Student: The target is a Bacillota HicB family antitoxin: MNYEYEADEDGRYAGSIEEIEYIVADGANLEELRANLTHHLMDYVNDYMNEYQRYFNASNTKKHAPYVLRILFEDDAESVASMLHGDAQLE

The starting binder is a nanobody, numbered sequentially: QVQLVESGGGVVQAGGSLRLSCAASGSSSRIYATAWYRQAPGNVRRLVAAIKIRRGKTNYEDSVRGRFTISRDNAENTVSLQMNSLKPEDTAIYYCNVASKGYLTLFLGGSWGQGTQVTVSS

Predicted complex (target, then binder):
């Protein structure tokens, strides 16, 4: 999975996951940004599975199911983080 | 704490248009995404449209694509939902919400405003 990011005016980074567009984070640096995106992704996966009928039957989150299921089988945050690849926004 | 104020709802005939506004105030947190939701009587709240602050990427529920447009006004720090070709099925309370961290949820949790009523008569 890929995430987009860019630096804010205050020197922090902001990013979002491209395949699951509703997951966003910030960080003081790119390593922190990636870690925060990972944490939010894992939280989203848990919510998805707890409310599966609602998420899977909604047109704008149904498409997330393959990614949710892929991440569900990972044992730890480091394994999930290894699946995220950064795409810098060109300016 | 971000305070969200929805406005622009009303009663309109089928085929008409409305423009909703979402103003965020009272917070120092950065906002990375804003979304509009709607809840019809007897139904669960559903995501209608979302816009990411960076690059302005948008996403729409299938039933509104081509009729509704979500946009951001950087000068006023507001997010709008332009609703055209309105149908009776669009009748609902419309809510906005933001992602300053984490993710936009569809259903439970988070803080919600009072919303703005949209009524489309046939």
């Amino acid at each position: 999975m890929n995430y987009e990011y860019e630096a804010d005016e205050d020197g922090r980074y902001a990013g979002s996951i491209e395949e699951i567009e509703y997951i966003v984070a910030d960080g003081a640096n790119l390593e922190e940004l990636r870690a925060n995106l990972t944490h939010h992704l894992m939280d989203y996966v848990n919510d998805y599975m707890n409310e599966y009928q609602r998420y899977f039957n909604a047109s704008n989150t149904k498409k997330h199911a393959p990614y949710v299921l892929r991440i569900l089988f990972e044992d730890d945050a480091e394994s999930v983080a290894s699946m995220l690849h950064g795409d810098a926004q060109l300016e | 704490q971000v305070q969200l104020v929805e406005s622009g709802g009303g009663v309109v005939q089928a085929g008409g248009s409305l423009r909703l506004s979402c103003a965020a105030s009272g917070s120092s947190s950065r906002i990375y995404a804003t979304a509009w939701y709607r809840q019809a009587p007897g139904n669960v709240r559903r995501l209608v449209a979302a816009i990411k602050i960076r690059r302005g990427k948008t996403n729409y529920e299938d039933s509104v694509r081509g009729r509704f447009t979500i946009s951001r006004d950087n000068a006023e720090n507001t997010v709008s939902l332009q609703m055209n070709s309105l149908k009776p099925e669009d009748t609902a309370i419309y809510y906005c919400n933001v992602a300053s961290k984490g993710y936009l949820t569809l259903f439970l949790g988070g803080s919600w405003g009072q919303g703005t009523q949209v009524t489309v008569s046939s």

Where does it sit?

Tutor: Its CDR3 runs along target Y22 to V24 and reaches helices bearing H40, Y44 and Y55, while CDR1 and CDR2 face an acidic sheet. Structures and outcomes here are all computed, not measured. Each variant is compared with the baseline, the best design so far.

Student: Binder Y103 packs against target I23, D43 and Y44 and hydrogen-bonds to D47; binder F107 rests on target R54 and Y55. What is predicted for Y103H+F107V?

Tutor: Probably weaker engagement, with no reliable pose. Both side chains shrink, which may cost packing against the helices.

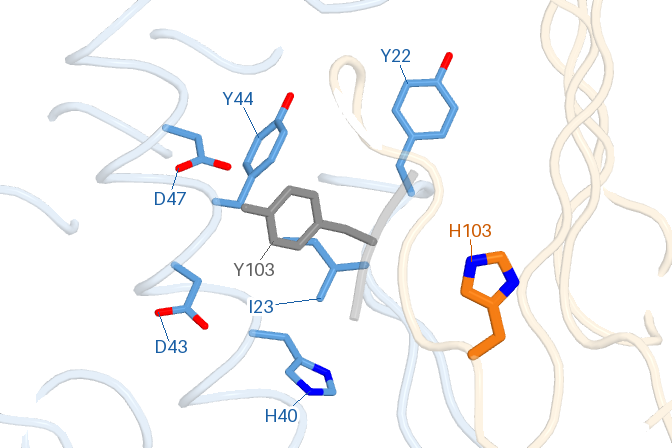
Y103H overlaid on the earlier pose near target I23 and Y44, with old side chain gray, new orange and target residues blue. In every panel, a dashed line is a polar contact in that particular model; the text goes by what most predictions agree on, which may be fewer bonds.

Student: Binder K101 grazes target V24, D26 and H40, and binder L106 packs against target Y55. Is K101N+L106M stronger or weaker?

Tutor: Predicted stronger, so it becomes the baseline. N101 packs against target A25 and hydrogen-bonds to D26 and H40, while M106 only brushes Y55. A short polar side chain may fit better at 101, though neither substitution is isolated.

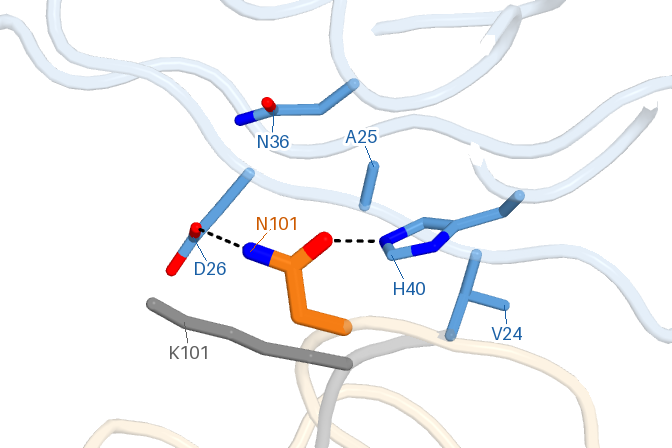
K101N near target A25, D26 and H40.

Student: Binder Y32 lies on target A14 and D26, and N101 has those new bonds. Good or bad for binding: Y32F+N101R?

Tutor: Very bad, in the prediction, and no dependable pose emerges. Arginine may be too long for the asparagine's niche, and phenylalanine lacks tyrosine's hydroxyl.

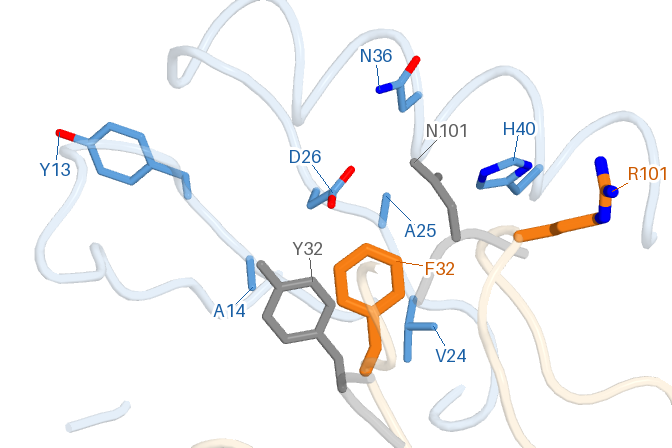
Y32F+N101R overlaid on the earlier pose near target A14, D26 and H40.

Student: Y32 keeps those contacts, and binder Y103 touches target I23, H40, D43, Y44 and D47. Could Y32N+Y103D tighten the hold?

Tutor: No, a much looser hold is expected, again without a trustworthy pose. Both rings disappear, and aspartate would plausibly be repelled by target D43 and D47.

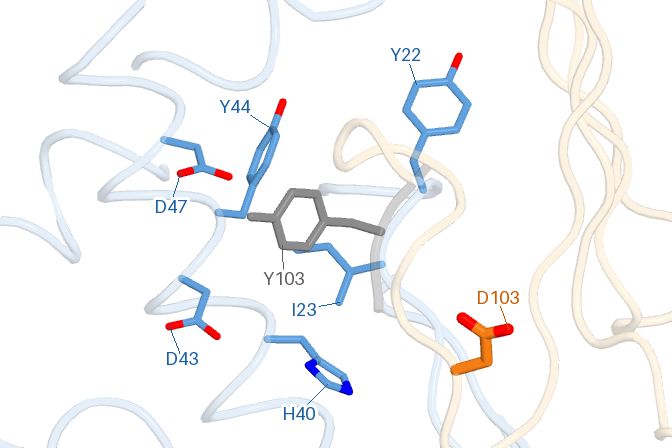
Y103D overlaid on the earlier pose near target D43, Y44 and D47.

Student: Binder N59 touches target E21, and F107 still rests on target R54 and Y55. Does N59F+F107I improve, impair or maintain binding?

Tutor: It likely impairs modelled binding. F59 packs against target E21 and Y22, but I107 finds no lasting contact, and binder L47 loses its backbone bond to target N60. The added packing may not repay those losses.

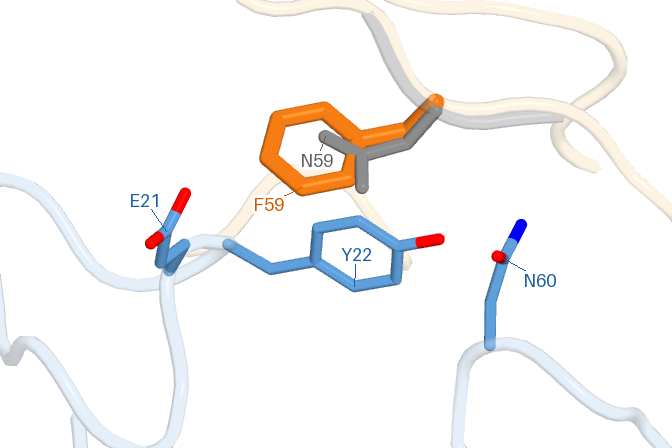
N59F near target E21, Y22 and N60, with the old binder overlaid on the new pose.

Student: Binder A33 skims target V24, and binder S100 skims V24, A25 and D26. What should A33M+S100N do?

Tutor: Probably strengthen predicted engagement, and both substitutions carry forward. M33 packs against target Y22 and V24, while N100 remains peripheral. Covering that hydrophobic patch is the likelier explanation.

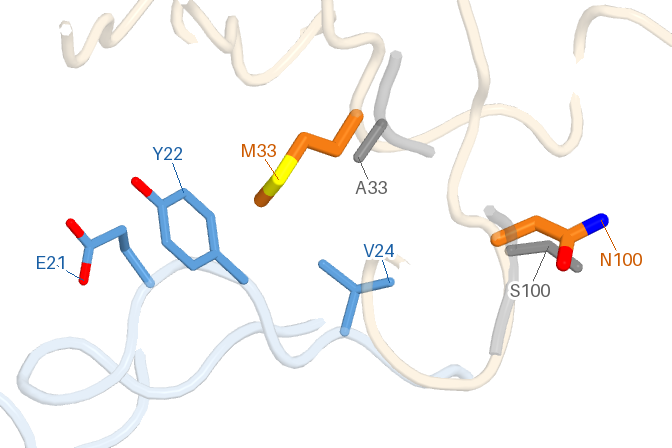
A33M+S100N near target E21, Y22 and V24.

Student: Binder S29 has no stable contact, and Y103 still lies between target I23 and the H40 helix. Is S29K+Y103G stronger or weaker?

Tutor: Weaker, by prediction. K29 finds no partner, and G103 only grazes target Y22, I23 and V24. Removing the side chain probably leaves that hollow unfilled.

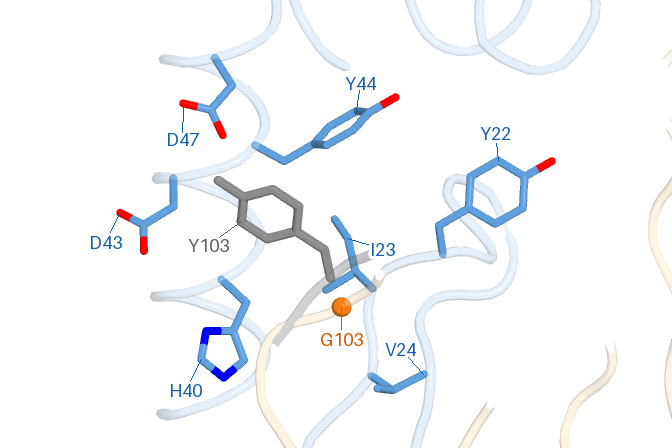
Y103G near target I23, H40 and Y44.

Student: Y103 fills that hollow and bonds to target D47, while F107 covers target R54 and Y55. Good or bad: Y103I+F107Q?

Tutor: Good for predicted binding, making this the baseline. I103 packs against target I23, H40 and Y44 without the D47 bond, and Q107 makes no steady contact. Binder Y32 also shifts, gaining a hydrogen bond to target S16. Position 103 seems to need hydrophobic bulk, but not necessarily a ring.

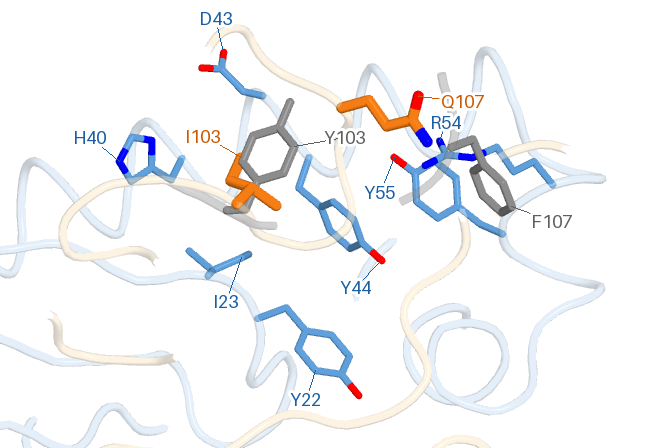
Y103I+F107Q near target I23, Y44, R54 and Y55.

Student: Binder Y32 now covers target E6, A14, G15, S16 and V24, while binder K57 brushes E4. Could Y32I+K57G give a tighter hold?

Tutor: No, the modelled hold is looser, so neither is kept. I32 retains only target A14 and V24, and G57 has no regular partner. Isoleucine probably lacks the reach, and its side chain cannot bond to S16.

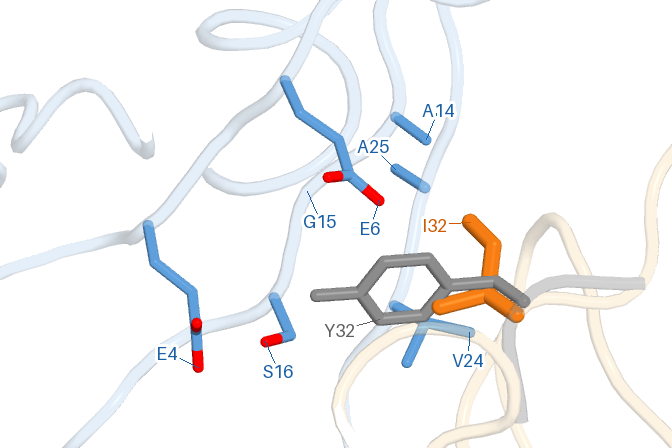
Y32I near target A14, S16 and V24.

Student: Binder K52 forms a salt bridge with target E4 and bonds to S16; binder N101 touches target A25 and bonds to H40. What is your estimate for K52F+N101Y?

Tutor: It likely impairs binding severely, and the prediction settles on no convincing pose. Phenylalanine cannot replace lysine's polar links, and tyrosine may crowd position 101.

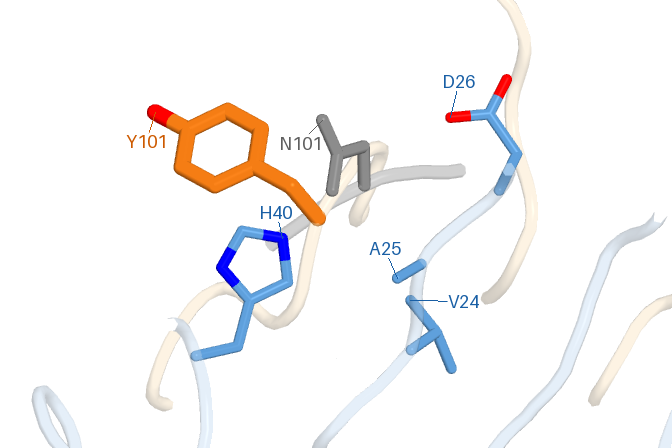
N101Y near target A25, D26 and H40.

Student: Y32 spans the sheet, and binder L104 pairs its backbone with target Y22. What is predicted for Y32V+L104V?

Tutor: Probably far weaker engagement. V104 preserves the pairing and packs against target Y22, but V32 keeps only A14 and V24. That points toward the missing tyrosine, without isolating it.

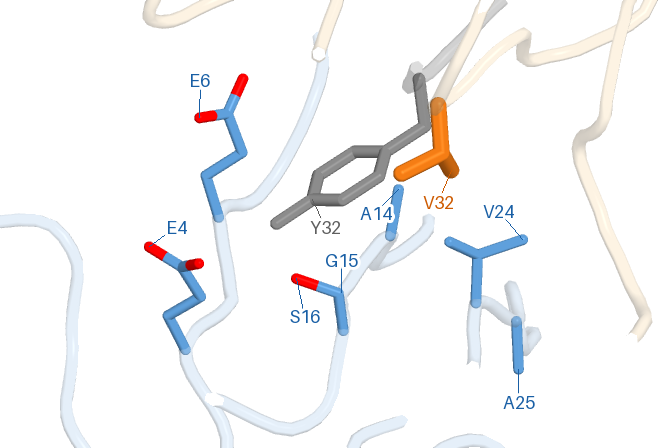
Y32V near target A14, S16 and V24.

Student: Binder M33 packs against target V24. Binder R54 forms a salt bridge with target E6 and bonds to A7's backbone. Is M33L+R54H stronger or weaker?

Tutor: Much weaker, as modelled. L33 packs against target Y22 and V24, but H54 merely touches E6, and binder Y32 loses its S16 bond. Shorter and mostly neutral, histidine probably suits this acidic edge poorly.

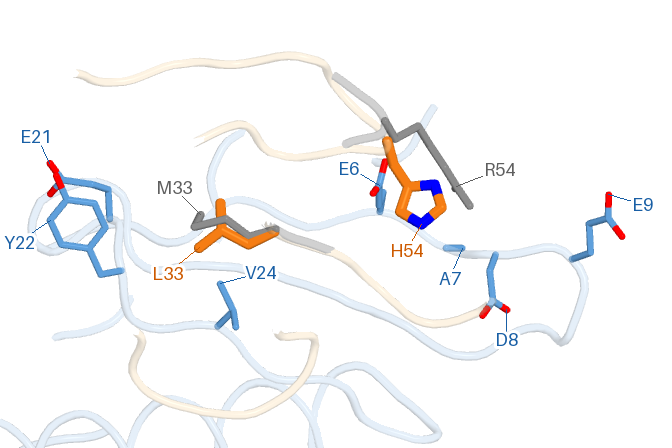
M33L+R54H near target E6, A7, Y22 and V24.

Student: Binder N59 now bonds to target Y22, and binder G102 pairs its backbone with target V24. Good or bad: N59F+G102T?

Tutor: Predicted to be very bad. F59 packs against target E21 and Y22 without the bond, while T102 touches H40 and loses the V24 pairing. A side chain at 102 may push the backbones apart.

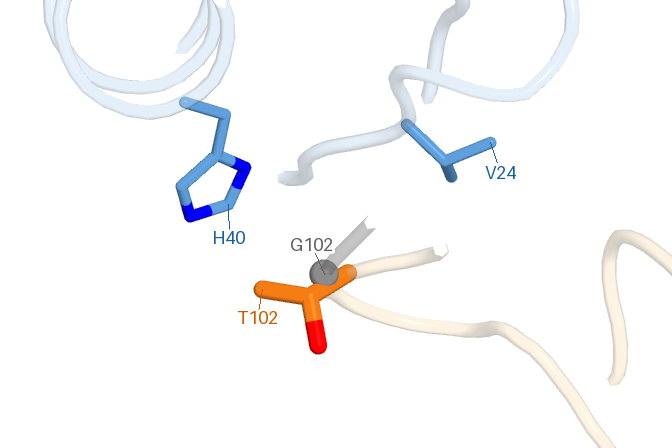
G102T near target V24 and H40.

Student: Binder A50 touches target Y22, and binder A99 just reaches V24. Could A50W+A99I tighten the hold?

Tutor: Yes, a tighter hold is predicted, and this becomes the baseline. W50 packs against target E21, I99 against V24, and binder K52 gains a salt bridge to E21. The larger side chains plausibly fill space that alanine leaves empty.

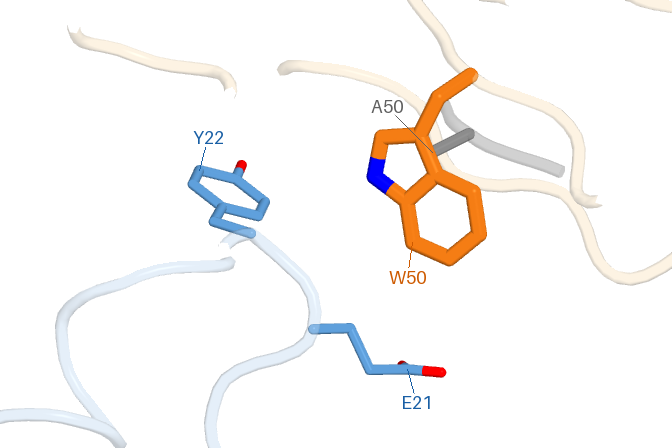
A50W near target E21 and Y22.

Student: Binder R55 forms salt bridges with target E4 and E6, and I99 sits on target V24. Does R55V+I99W improve, impair or maintain binding?

Tutor: It likely impairs computed binding, so the baseline stands. V55 only brushes target E6, and W99 hardly meets V24. Lost charge pairing and an oversized ring could both contribute.

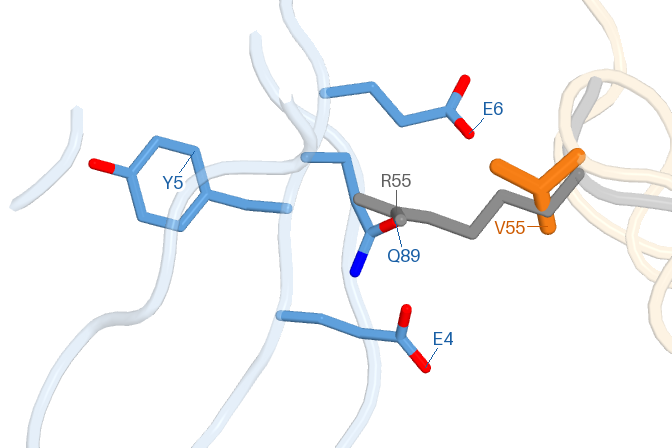
R55V near target E4 and E6.

Student: G102 pairs with target V24, while binder T105 packs against target Y22 and Y55 and bonds to Y55. What should G102F+T105Y do?

Tutor: Probably weaken engagement greatly, since no credible pose is predicted. Large rings may not fit where CDR3 lies so close to the target.

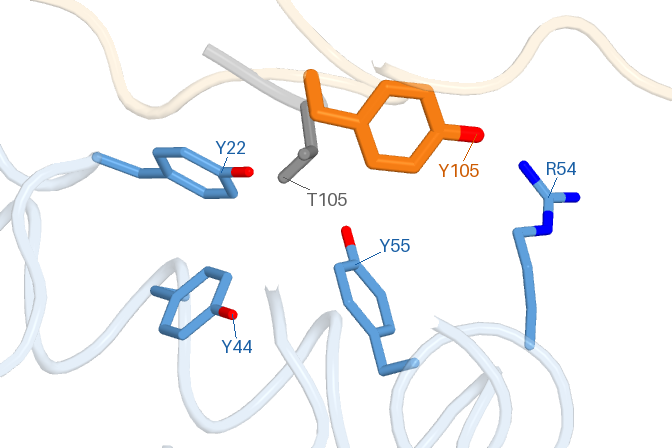
T105Y near target Y22, Y44 and Y55.

Student: Which design comes out best?

Tutor: The one carrying A33M+A50W+A99I+S100N+K101N+Y103I+L106M+F107Q, predicted to bind far better than the start, with a confidently modelled interface: QVQLVESGGGVVQAGGSLRLSCAASGSSSRIYMTAWYRQAPGNVRRLVAWIKIRRGKTNYEDSVRGRFTISRDNAENTVSLQMNSLKPEDTAIYYCNVINNGILTMQLGGSWGQGTQVTVSS

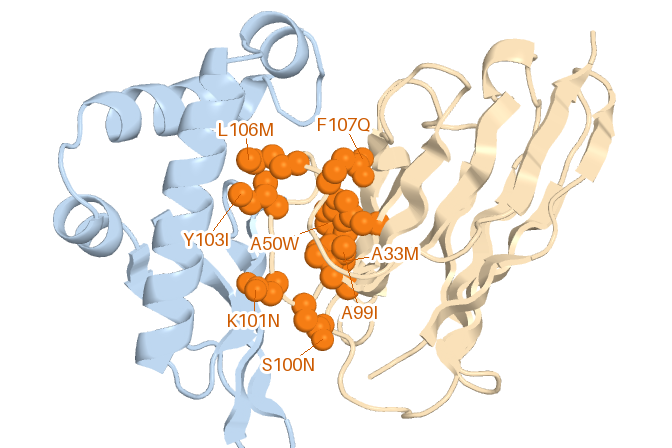
The final complex, with target pale blue, binder pale orange and side chains that differ from the start as orange spheres.

Student: So what does this target want from a binder?

Tutor: Substitutions came in pairs, so individual preferences are inferences. The predictions favor a CDR3 whose backbone pairs with target Y22, V24 and D26. Along it, they favor binder N101 bonding to target H40, glycine at 102, a hydrophobic side chain such as isoleucine at 103 against the helix, and a small threonine at 105 bonding to target Y55.

They also favor binder M33 and I99 covering target V24, W50 against target E21, and Y32 lying across the sheet to reach target S16. Binder K52, R54 and R55 supply positive charge facing target E4, E6 and E21.

They disfavor replacing binder Y32, removing those charges, putting phenylalanine at 59, adding bulk at 101, 102 or 105, and leaving position 103 empty or acidic.